The target is a DinB family protein from Spartinivicinus, and the sequence used here may be just one domain of it. The site is a mostly helical surface, formed by a stretch near the N-terminus and another near the middle of the chain.

Target sequence: MKATIQGSLAVLNQAFSLIQQLSIDDYQTPIAPLNSSIGQHIRHVLDHYAHLQHWEPGSVLDYDQRKRGTEIESNPAAALTQIVCLQEWLNRLLDLENQSMTLRSLVVDNPSPISCATSFQRELLFSASHAVHHYALISVILKLKKIPVDEAFGVAPATLEYQQQPLRKL

The binder is a nanobody of 117 residues, which starts as: QVQLQESGGGLVQPGGSLRLSCAASGSIISLYSAGWYRQAPGKQREPVAISTMLGVTSYAEPVKGRFTISRDNAQNKVYLQMNSLKPEDTAVYYCWLMLTNPLDSSWGQGTQVTVSS

Co-folded model of the target and the binder:
Amino acid sequence: MKATIQGSLAVLNQAFSLIQQLSIDDYQTPIAPLNSSIGQHIRHVLDHYAHLQHWEPGSVLDYDQRKRGTEIESNPAAALTQIVCLQEWLNRLLDLENQSMTLRSLVVDNPSPISCATSFQRELLFSASHAVHHYALISVILKLKKIPVDEAFGVAPATLEYQQQPLRKL
Amino acid sequence: QVQLQESGGGLVQPGGSLRLSCAASGSIISLYSAGWYRQAPGKQREPVAISTMLGVTSYAEPVKGRFTISRDNAQNKVYLQMNSLKPEDTAVYYCWLMLTNPLDSSWGQGTQVTVSS
């Protein structure tokens, strides 16, 4: 699982680097047409990882069972603290072997949740992809607010590799 | 290459005050987020206070309203004003400077704070 954990550490570093530079108003204030704030997207990313952090062997993983951080949506300093805690947790897992898990989830047009088999490594890969999705939306917010954004922020790894090899098209 | 030195710890009675100071060298603190962690005997190190590079602050719940983080960019220092101290605040307090990667953050040596009658 080492490479997968390192991928999540790198994804969390993207949020860390961005949030350090944000004023509280830029972080918490929603903007049309998305009508969401950077802070709301960051909280979704961090809560998703926190579900994995608090998962215990033999229990059911359920991302729809949310716990709120204290002020993560409204305060970029609180979000940085949570990122550091998540990275310290992930760094302790570098030598951990993959574990089987049961995921419970709501699905569109189904009144009852479903359960399926998954693994800790698979959920880390999903959490990183989920983060990149929110980062792409944050990138749109930053452009609307006229805040500079790194071209690589919120870009999927495969897309970054393709863009950095223009000679492939020749 | 960044060196951090904490000072201002000591023994104080419950309800007392202390001001911790962190001097930085080898880097300019205004370029980074900075903060304080603490570690009580037999416990994991826990965050206490953070100040972002833009001066936005956040505090751990047990210390809100009692502790204040501040910076002096001219002297390249970070402070923690601790008021209304309680025995549960007894710990080694560490200054830290959050570089671009939090796992590469620089830590000081720590200063002991003991709150006891």

Residues are numbered sequentially along each chain, without an antibody numbering scheme. Every binding verdict here rests on computed assessments of predicted structures, and nothing is measured. Each round makes replacements in the best design so far, called the reference.

## Round 1

Val56Ile+Ser58Asp+Thr100Val alters CDR2 and CDR3. Binder Val56 rests on target Ile24 and Pro76, Ser58 lies against target Ala77 and Ala78, and Thr100 grazes target Phe16 and Ser17.

Should these replacements be adopted, the target is predicted to be held far more weakly. The model cannot place the variant reliably. A charge beside two alanines may be costly, but the effects cannot be separated. The starting design remains the reference.

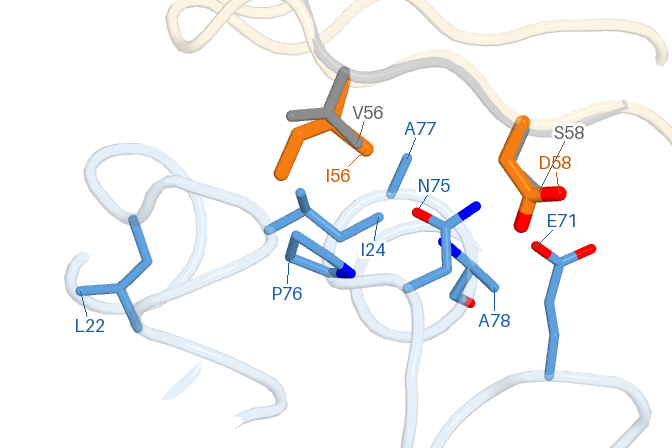
Ser58Asp and Val56Ile are laid onto the earlier pose near target Ile24, Pro76, Ala77 and Ala78, with old side chains gray, new ones orange and target residues blue. Only one of the repeated predictions is pictured each time, with dashes for its possible hydrogen bonds; the text goes by what most predictions agree on, which may be fewer bonds.

## Round 2

Ile50Phe+Leu54Phe+Leu103Phe makes three aliphatic side chains aromatic. Binder Ile50 touches target Ala77 and Leu80, Leu54 meets target Gln21, Leu22 and Ser23, and Leu103 meets target Leu9 and Asn91.

Following this change, the target is expected to be bound far worse than by the reference, which stays. No dependable complex emerges, perhaps because at least one rigid ring is too bulky for its place.

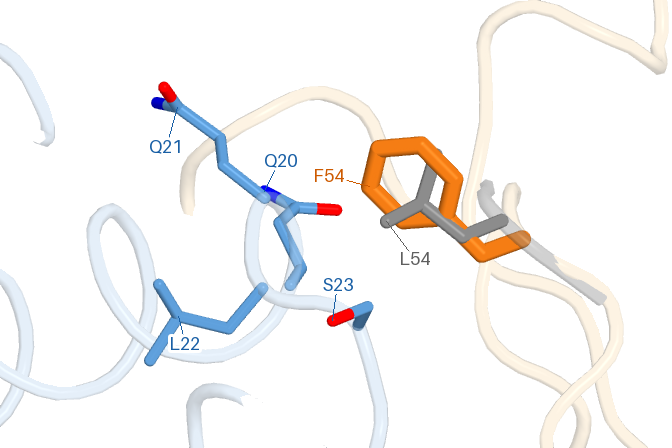
Leu54Phe is shown beside target Gln21, Leu22 and Ser23.

## Round 3

The replacements are Thr57Leu+Ser58Asn+Trp96Phe. Binder Thr57 hydrogen-bonds through its backbone to target Asn75, Ser58 sits on target Ala77 and Ala78, and Trp96 in CDR3 covers target Val84.

For predicted binding, the combination is strongly detrimental, and it is dropped. Its placement is too uncertain for contacts to explain the loss.

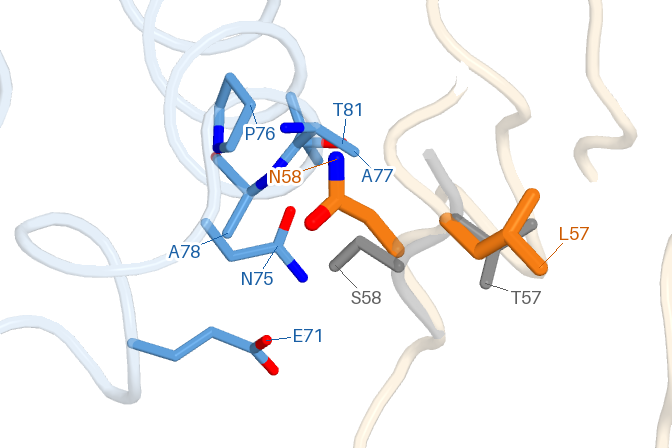
Ser58Asn and Thr57Leu are overlaid on the earlier pose near target Asn75, Ala77 and Ala78.

## Round 4

Ser33Asp+Ser58Gly+Trp96Tyr reaches all three CDRs. Binder Ser33 in CDR1 hydrogen-bonds to target Gln20, while Ser58 touches the target's alanine pair and Trp96 its Val84.

The computed outcome is a large loss of binding, with no trustworthy pose, so the reference stands. The added charge, a looser backbone at glycine or the smaller ring could each be responsible.

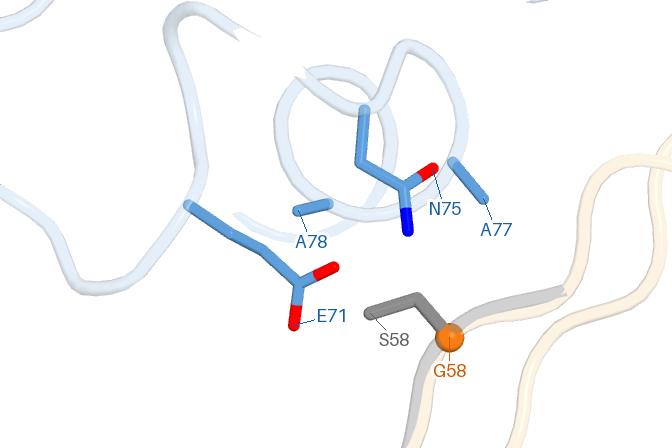
Ser58Gly is overlaid on the earlier pose beside target Ala77 and Ala78.

## Round 5

Leu54Arg+Met98Arg+Pro102Thr makes three nonpolar positions polar. Binder Leu54 lies along target Gln21 to Ser23. In CDR3, Met98 leans on target Phe16, and Pro102 touches target Phe16, Val84 and Gln87.

Should this set be adopted, the target is predicted to be held more tightly, and the variant becomes the reference. Arg54 lies against target Gln21 and hydrogen-bonds to its backbone. Arg98 keeps the Phe16 contact and adds hydrogen bonds to target Asn13 and Gln87, while Thr102 only brushes Asn13. Elsewhere, binder Thr52 gains contact with target Gln20 and Leu80, and binder Met53 forms a backbone-to-backbone bond with Gln20.

Arginine plausibly suits position 98 because its hydrocarbon stem can cover a ring while its tip reaches nearby amides. No single replacement can take the credit, however.

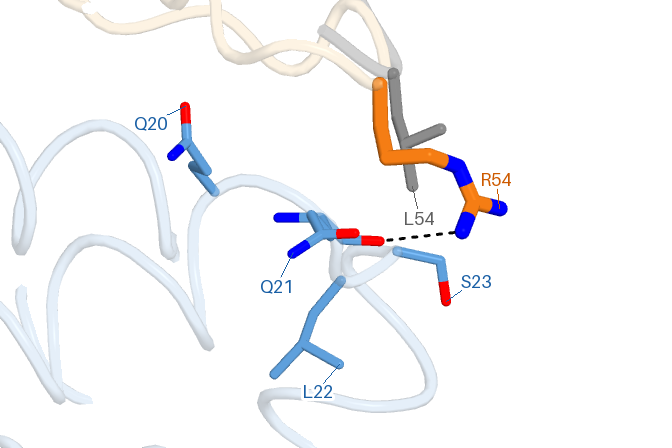
Leu54Arg is shown with target Gln20, Gln21, Leu22 and Ser23.

## Round 6

Next comes Arg54Leu+Ser58Met+Asn101Ser. Binder Arg54 bonds to the backbone of target Gln21, Ser58 touches target Ala77 and Ala78, and Asn101 in CDR3 has no consistent partner.

Following these replacements, modelled binding is far worse than for the reference, which is kept. Leu54 touches target Gln21 and Leu22 without the hydrogen bond, Met58 extends to target Thr81, and Ser101 finds no stable contact. Binder Ile50 loses target Ala77, suggesting that methionine's extra reach may disturb the neighbouring fit.

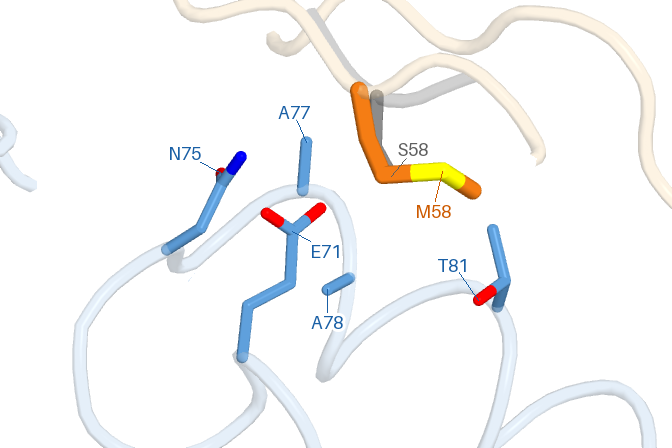
Ser58Met is shown against target Ala77, Ala78 and Thr81.

## Round 7

Ser33Thr+Arg54Lys+Thr100Ser is chemically conservative. Binder Ser33 touches target Phe16 and bonds to Gln20, Arg54 bonds to target Gln21, and Thr100 now rests on target Ser17 and Gln20.

For predicted binding, the set is beneficial, and it is carried forward. Thr33 retains serine's contacts, and Lys54 touches Gln21 without the hydrogen bond. Ser100 stays against Gln20 and gains a backbone hydrogen bond to Ser17. Removing threonine's branch may let CDR3 settle better, though that change is not isolated.

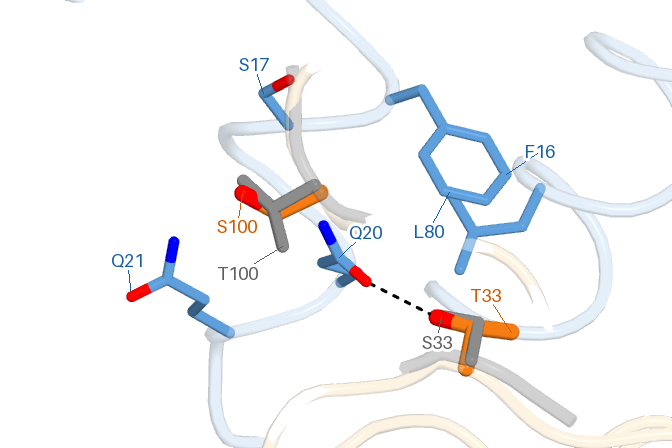
Thr100Ser and Ser33Thr appear near target Phe16, Ser17 and Gln20.

## Round 8

Lys54Arg restores arginine in CDR2, where the binder's lysine lies against target Gln21.

The computed outcome is no real change in binding, so Lys54 stays. Arginine recovers the hydrogen bond to the Gln21 backbone, which apparently adds little, perhaps because water serves that group equally well.

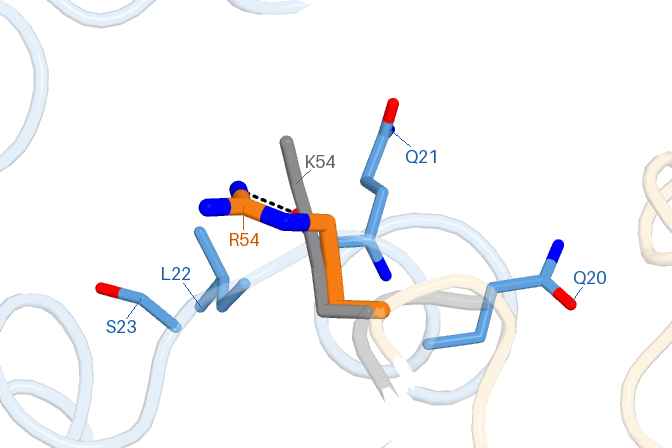
Lys54Arg is shown beside target Gln21 and Leu22.

## Round 9

Thr33Ser removes a methyl group from the binder residue that touches target Phe16 and bonds to target Gln20.

Should it be adopted, the target is expected to be held about equally tightly, and Thr33 remains. Serine makes the same contacts. With this reversal and the previous one both neutral, Thr100Ser becomes the likeliest source of the gain in round 7, although a joint effect is possible.

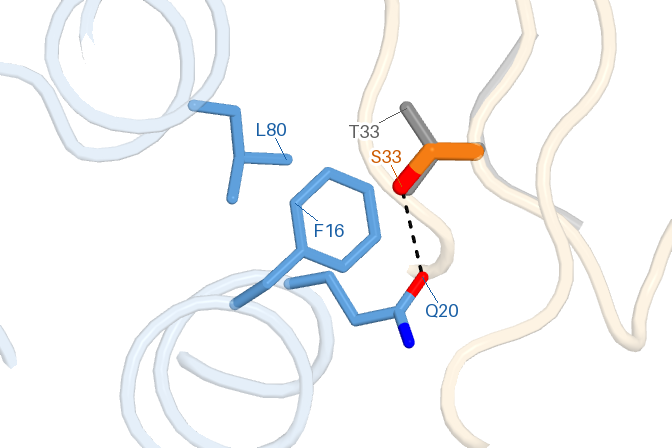
Thr33Ser is shown with target Phe16, Gln20 and Leu80.

## Round 10

Lys54Leu+Ser58Trp+Arg98Asn removes two positive charges and adds a ring. Binder Lys54 touches target Gln21, Ser58 meets the target's alanine pair, and Arg98 covers target Phe16 while bonding to Asn13 and Gln87.

Following this change, the target is predicted to be bound far worse than by the reference, which stands. Leu54 spans target Gln21 to Ser23 and Trp58 adds target Thr81, but Asn98 retains only Phe16. The binder shifts, losing Ile50's contact with target Ala77, along with Thr52's contact and Met53's backbone bond to target Gln20. Tryptophan may act as a wedge, and asparagine is probably too short to replace arginine's bonds.

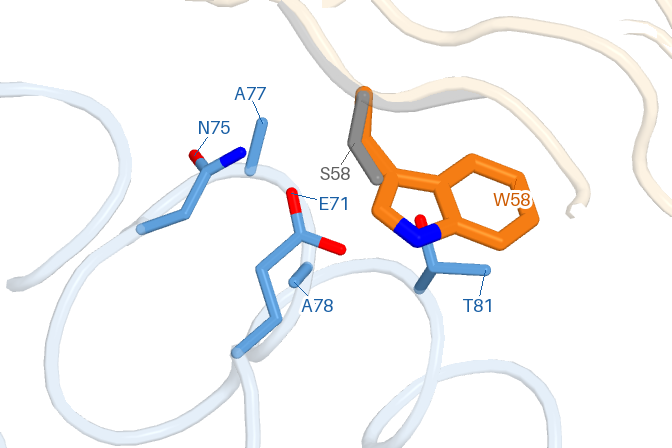
Ser58Trp is shown against target Ala77, Ala78 and Thr81.

## Round 11

Ser100His puts a ring into CDR3, where binder Ser100 touches target Gln20 and bonds through its backbone to target Ser17.

For modelled binding, the replacement is neutral, and Ser100 is kept. Histidine gives up the Gln20 contact but preserves the backbone bond, which may be the more useful interaction.

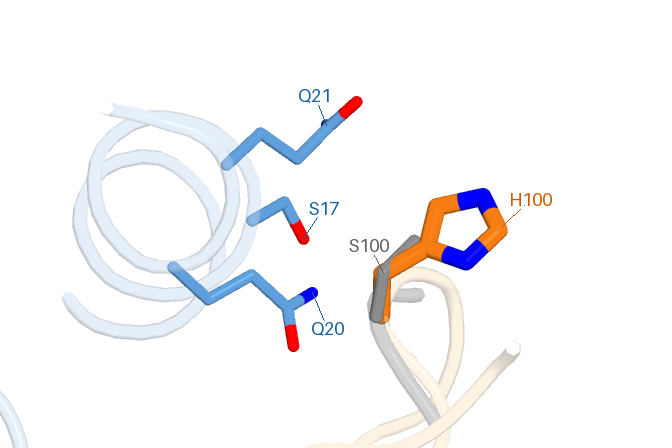
Ser100His appears beside target Ser17, Gln20 and Gln21.

## Round 12

Met53Phe alters CDR2, where binder Met53 rests on target Gln20 and their backbones share a hydrogen bond.

The predicted outcome is no real change in binding, so Met53 stays. Phenylalanine lies on target Gln20 and Gln21 without that bond, and binder Thr52 loses target Leu80. The ring's broader contact may roughly offset these losses.

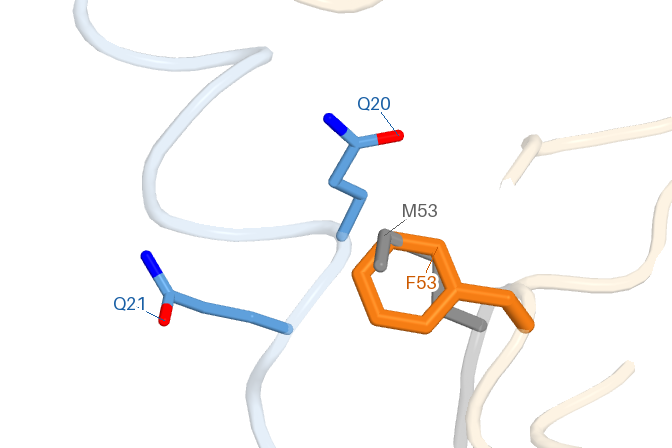
Met53Phe is shown against target Gln20 and Gln21.

## Round 13

Thr33Ala trims the binder's CDR1 side chain that touches target Phe16 and hydrogen-bonds to target Gln20.

Should it be adopted, the target is predicted to be held more tightly, and Ala33 enters the reference. Alanine still touches Phe16 and bonds to Gln20 through its backbone, although binder Met53 loses its bond to the Gln20 backbone. Since serine and threonine perform alike, the gain probably comes from shedding the hydroxyl, which may be costly to bury beside an aromatic ring.

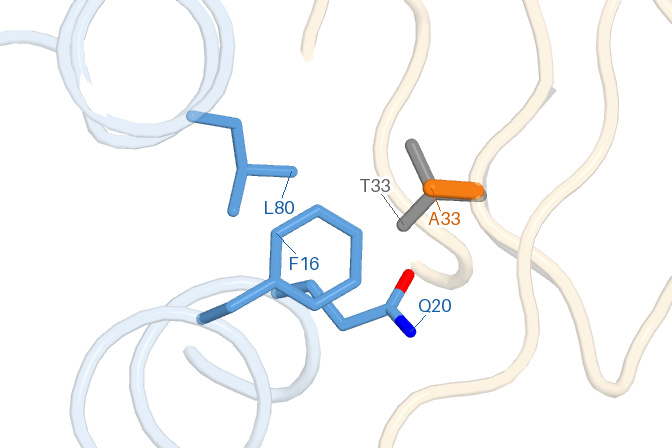
Thr33Ala is shown with target Phe16, Gln20 and Leu80.

## Round 14

The replacements are Thr52Ser+Ser58Leu+Arg98Leu. Binder Thr52 touches target Gln20, Ala77 and Leu80, Ser58 meets target Ala77 and Ala78, and Arg98 links target Asn13, Phe16 and Gln87.

Following this change, the target is expected to be bound far worse than by the reference, which is retained. The model finds no convincing arrangement. Leucine cannot supply arginine's hydrogen bonds at 98 and may crowd position 58, but neither explanation is tested alone.

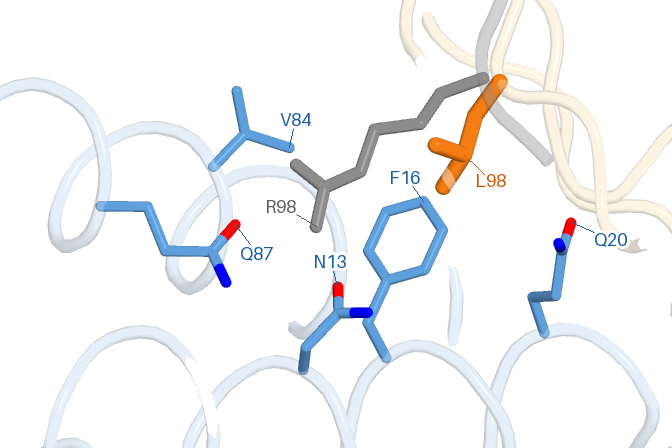
Arg98Leu is overlaid on the earlier pose near target Asn13, Phe16 and Gln87.

## Round 15

Ala33Leu+Thr102Ser+Leu103Trp alters CDR1 and CDR3. Binder Ala33 contacts target Phe16 and Gln20, Thr102 now bonds through its backbone to target Asn13, and Leu103 rests on target Leu9 and Asn13.

For computed binding, the set is strongly detrimental, and it is discarded. Leu33 adds target Leu80, Ser102 only skims Asn13, and Trp103 meets target Leu9 and Ala10. Binder Thr52 loses target Gln20 and Leu80, and binder Met53 loses target Gln21. The larger side chains may be propping the surfaces apart.

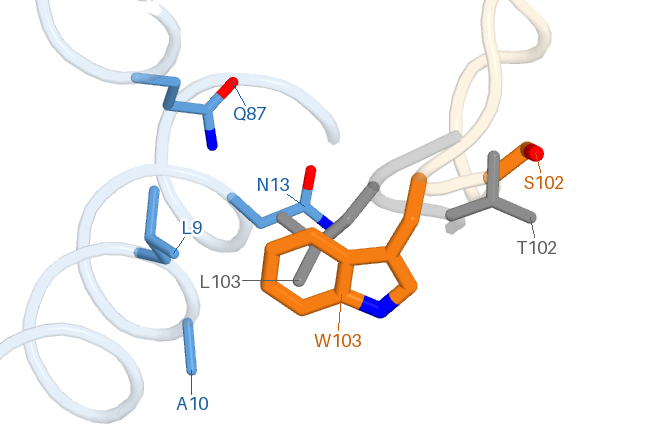
Leu103Trp and Thr102Ser appear near target Leu9, Ala10 and Asn13.

## Round 16

In Leu31Tyr+Tyr32Phe+Ser100Gly, the binder's CDR1 residues Leu31 and Tyr32 only graze target Gln20. Binder Ser100 bonds to Gln20, rests on target Ser17 and makes a backbone bond to it.

The predicted outcome is a large loss of binding, leaving the reference unchanged. There is no reliable pose to explain it, although glycine could loosen CDR3 and the other replacements could reshape CDR1.

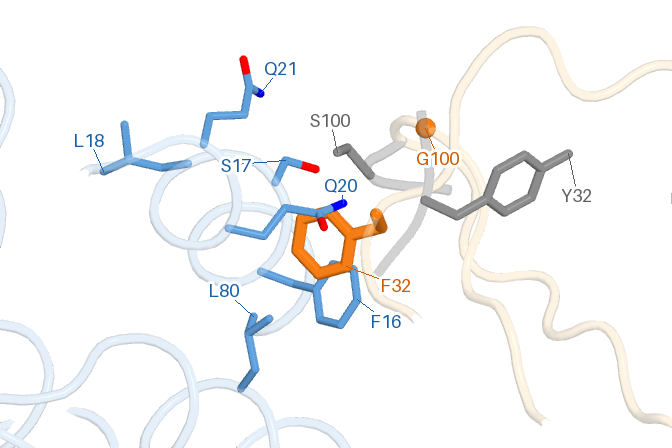
Ser100Gly and Tyr32Phe are overlaid on the earlier pose near target Phe16, Ser17 and Gln20.

## The resulting design

The best design comes from round 13 and is predicted to bind far better than the start, with a confidently modelled interface. It carries Ser33Ala+Leu54Lys+Met98Arg+Thr100Ser+Pro102Thr.

Final sequence: QVQLQESGGGLVQPGGSLRLSCAASGSIISLYAAGWYRQAPGKQREPVAISTMKGVTSYAEPVKGRFTISRDNAQNKVYLQMNSLKPEDTAVYYCWLRLSNTLDSSWGQGTQVTVSS

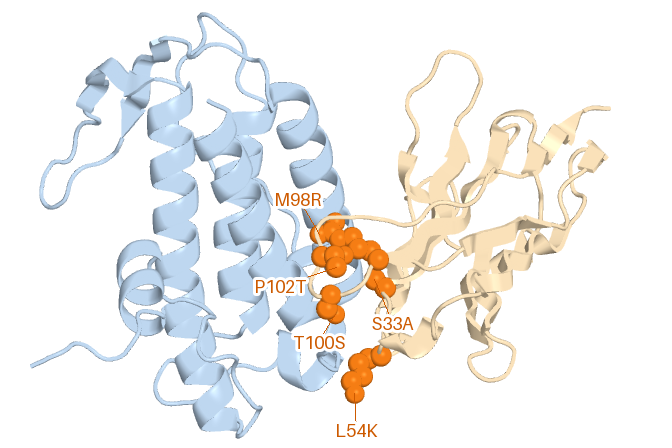
The final complex shows the target in pale blue and the binder in pale orange, with side chains that differ from the start as orange spheres.

## What the predictions favor

Around target Phe16 and Gln20, the predictions favor close packing supported by backbone hydrogen bonds. Alanine at binder position 33 is the only gain isolated by a single replacement. Arg98, reaching across target Phe16 to Asn13 and Gln87, is supported only by combined replacements. So is Thr102, whose backbone bonds to target Asn13. Position 100 accepts serine or histidine, both bonding through the backbone to target Ser17. Near target Gln21, position 53 accepts methionine or phenylalanine, and position 54 lysine or arginine.

Unchanged binder residues carry the rest. Pro47 and Ile50 cover target Thr81, Thr52 meets target Gln20, Ala77 and Leu80, and Val56 meets target Ile24 and Pro76. Trp96 lies on target Phe16 and Val84, and Leu103 on target Leu9 and Asn13. The backbone of binder Thr57 bonds to target Asn75, and framework Lys64 forms a salt bridge with target Glu71.

The predictions also favor keeping binder Ser58 against target Ala77 and Ala78. Every variant that replaces it fares far worse, though always alongside other changes. With the same caution, they disfavor shortening Arg98, shrinking Trp96, placing leucine or aspartate at 33, and putting aromatic rings at 50 or 103.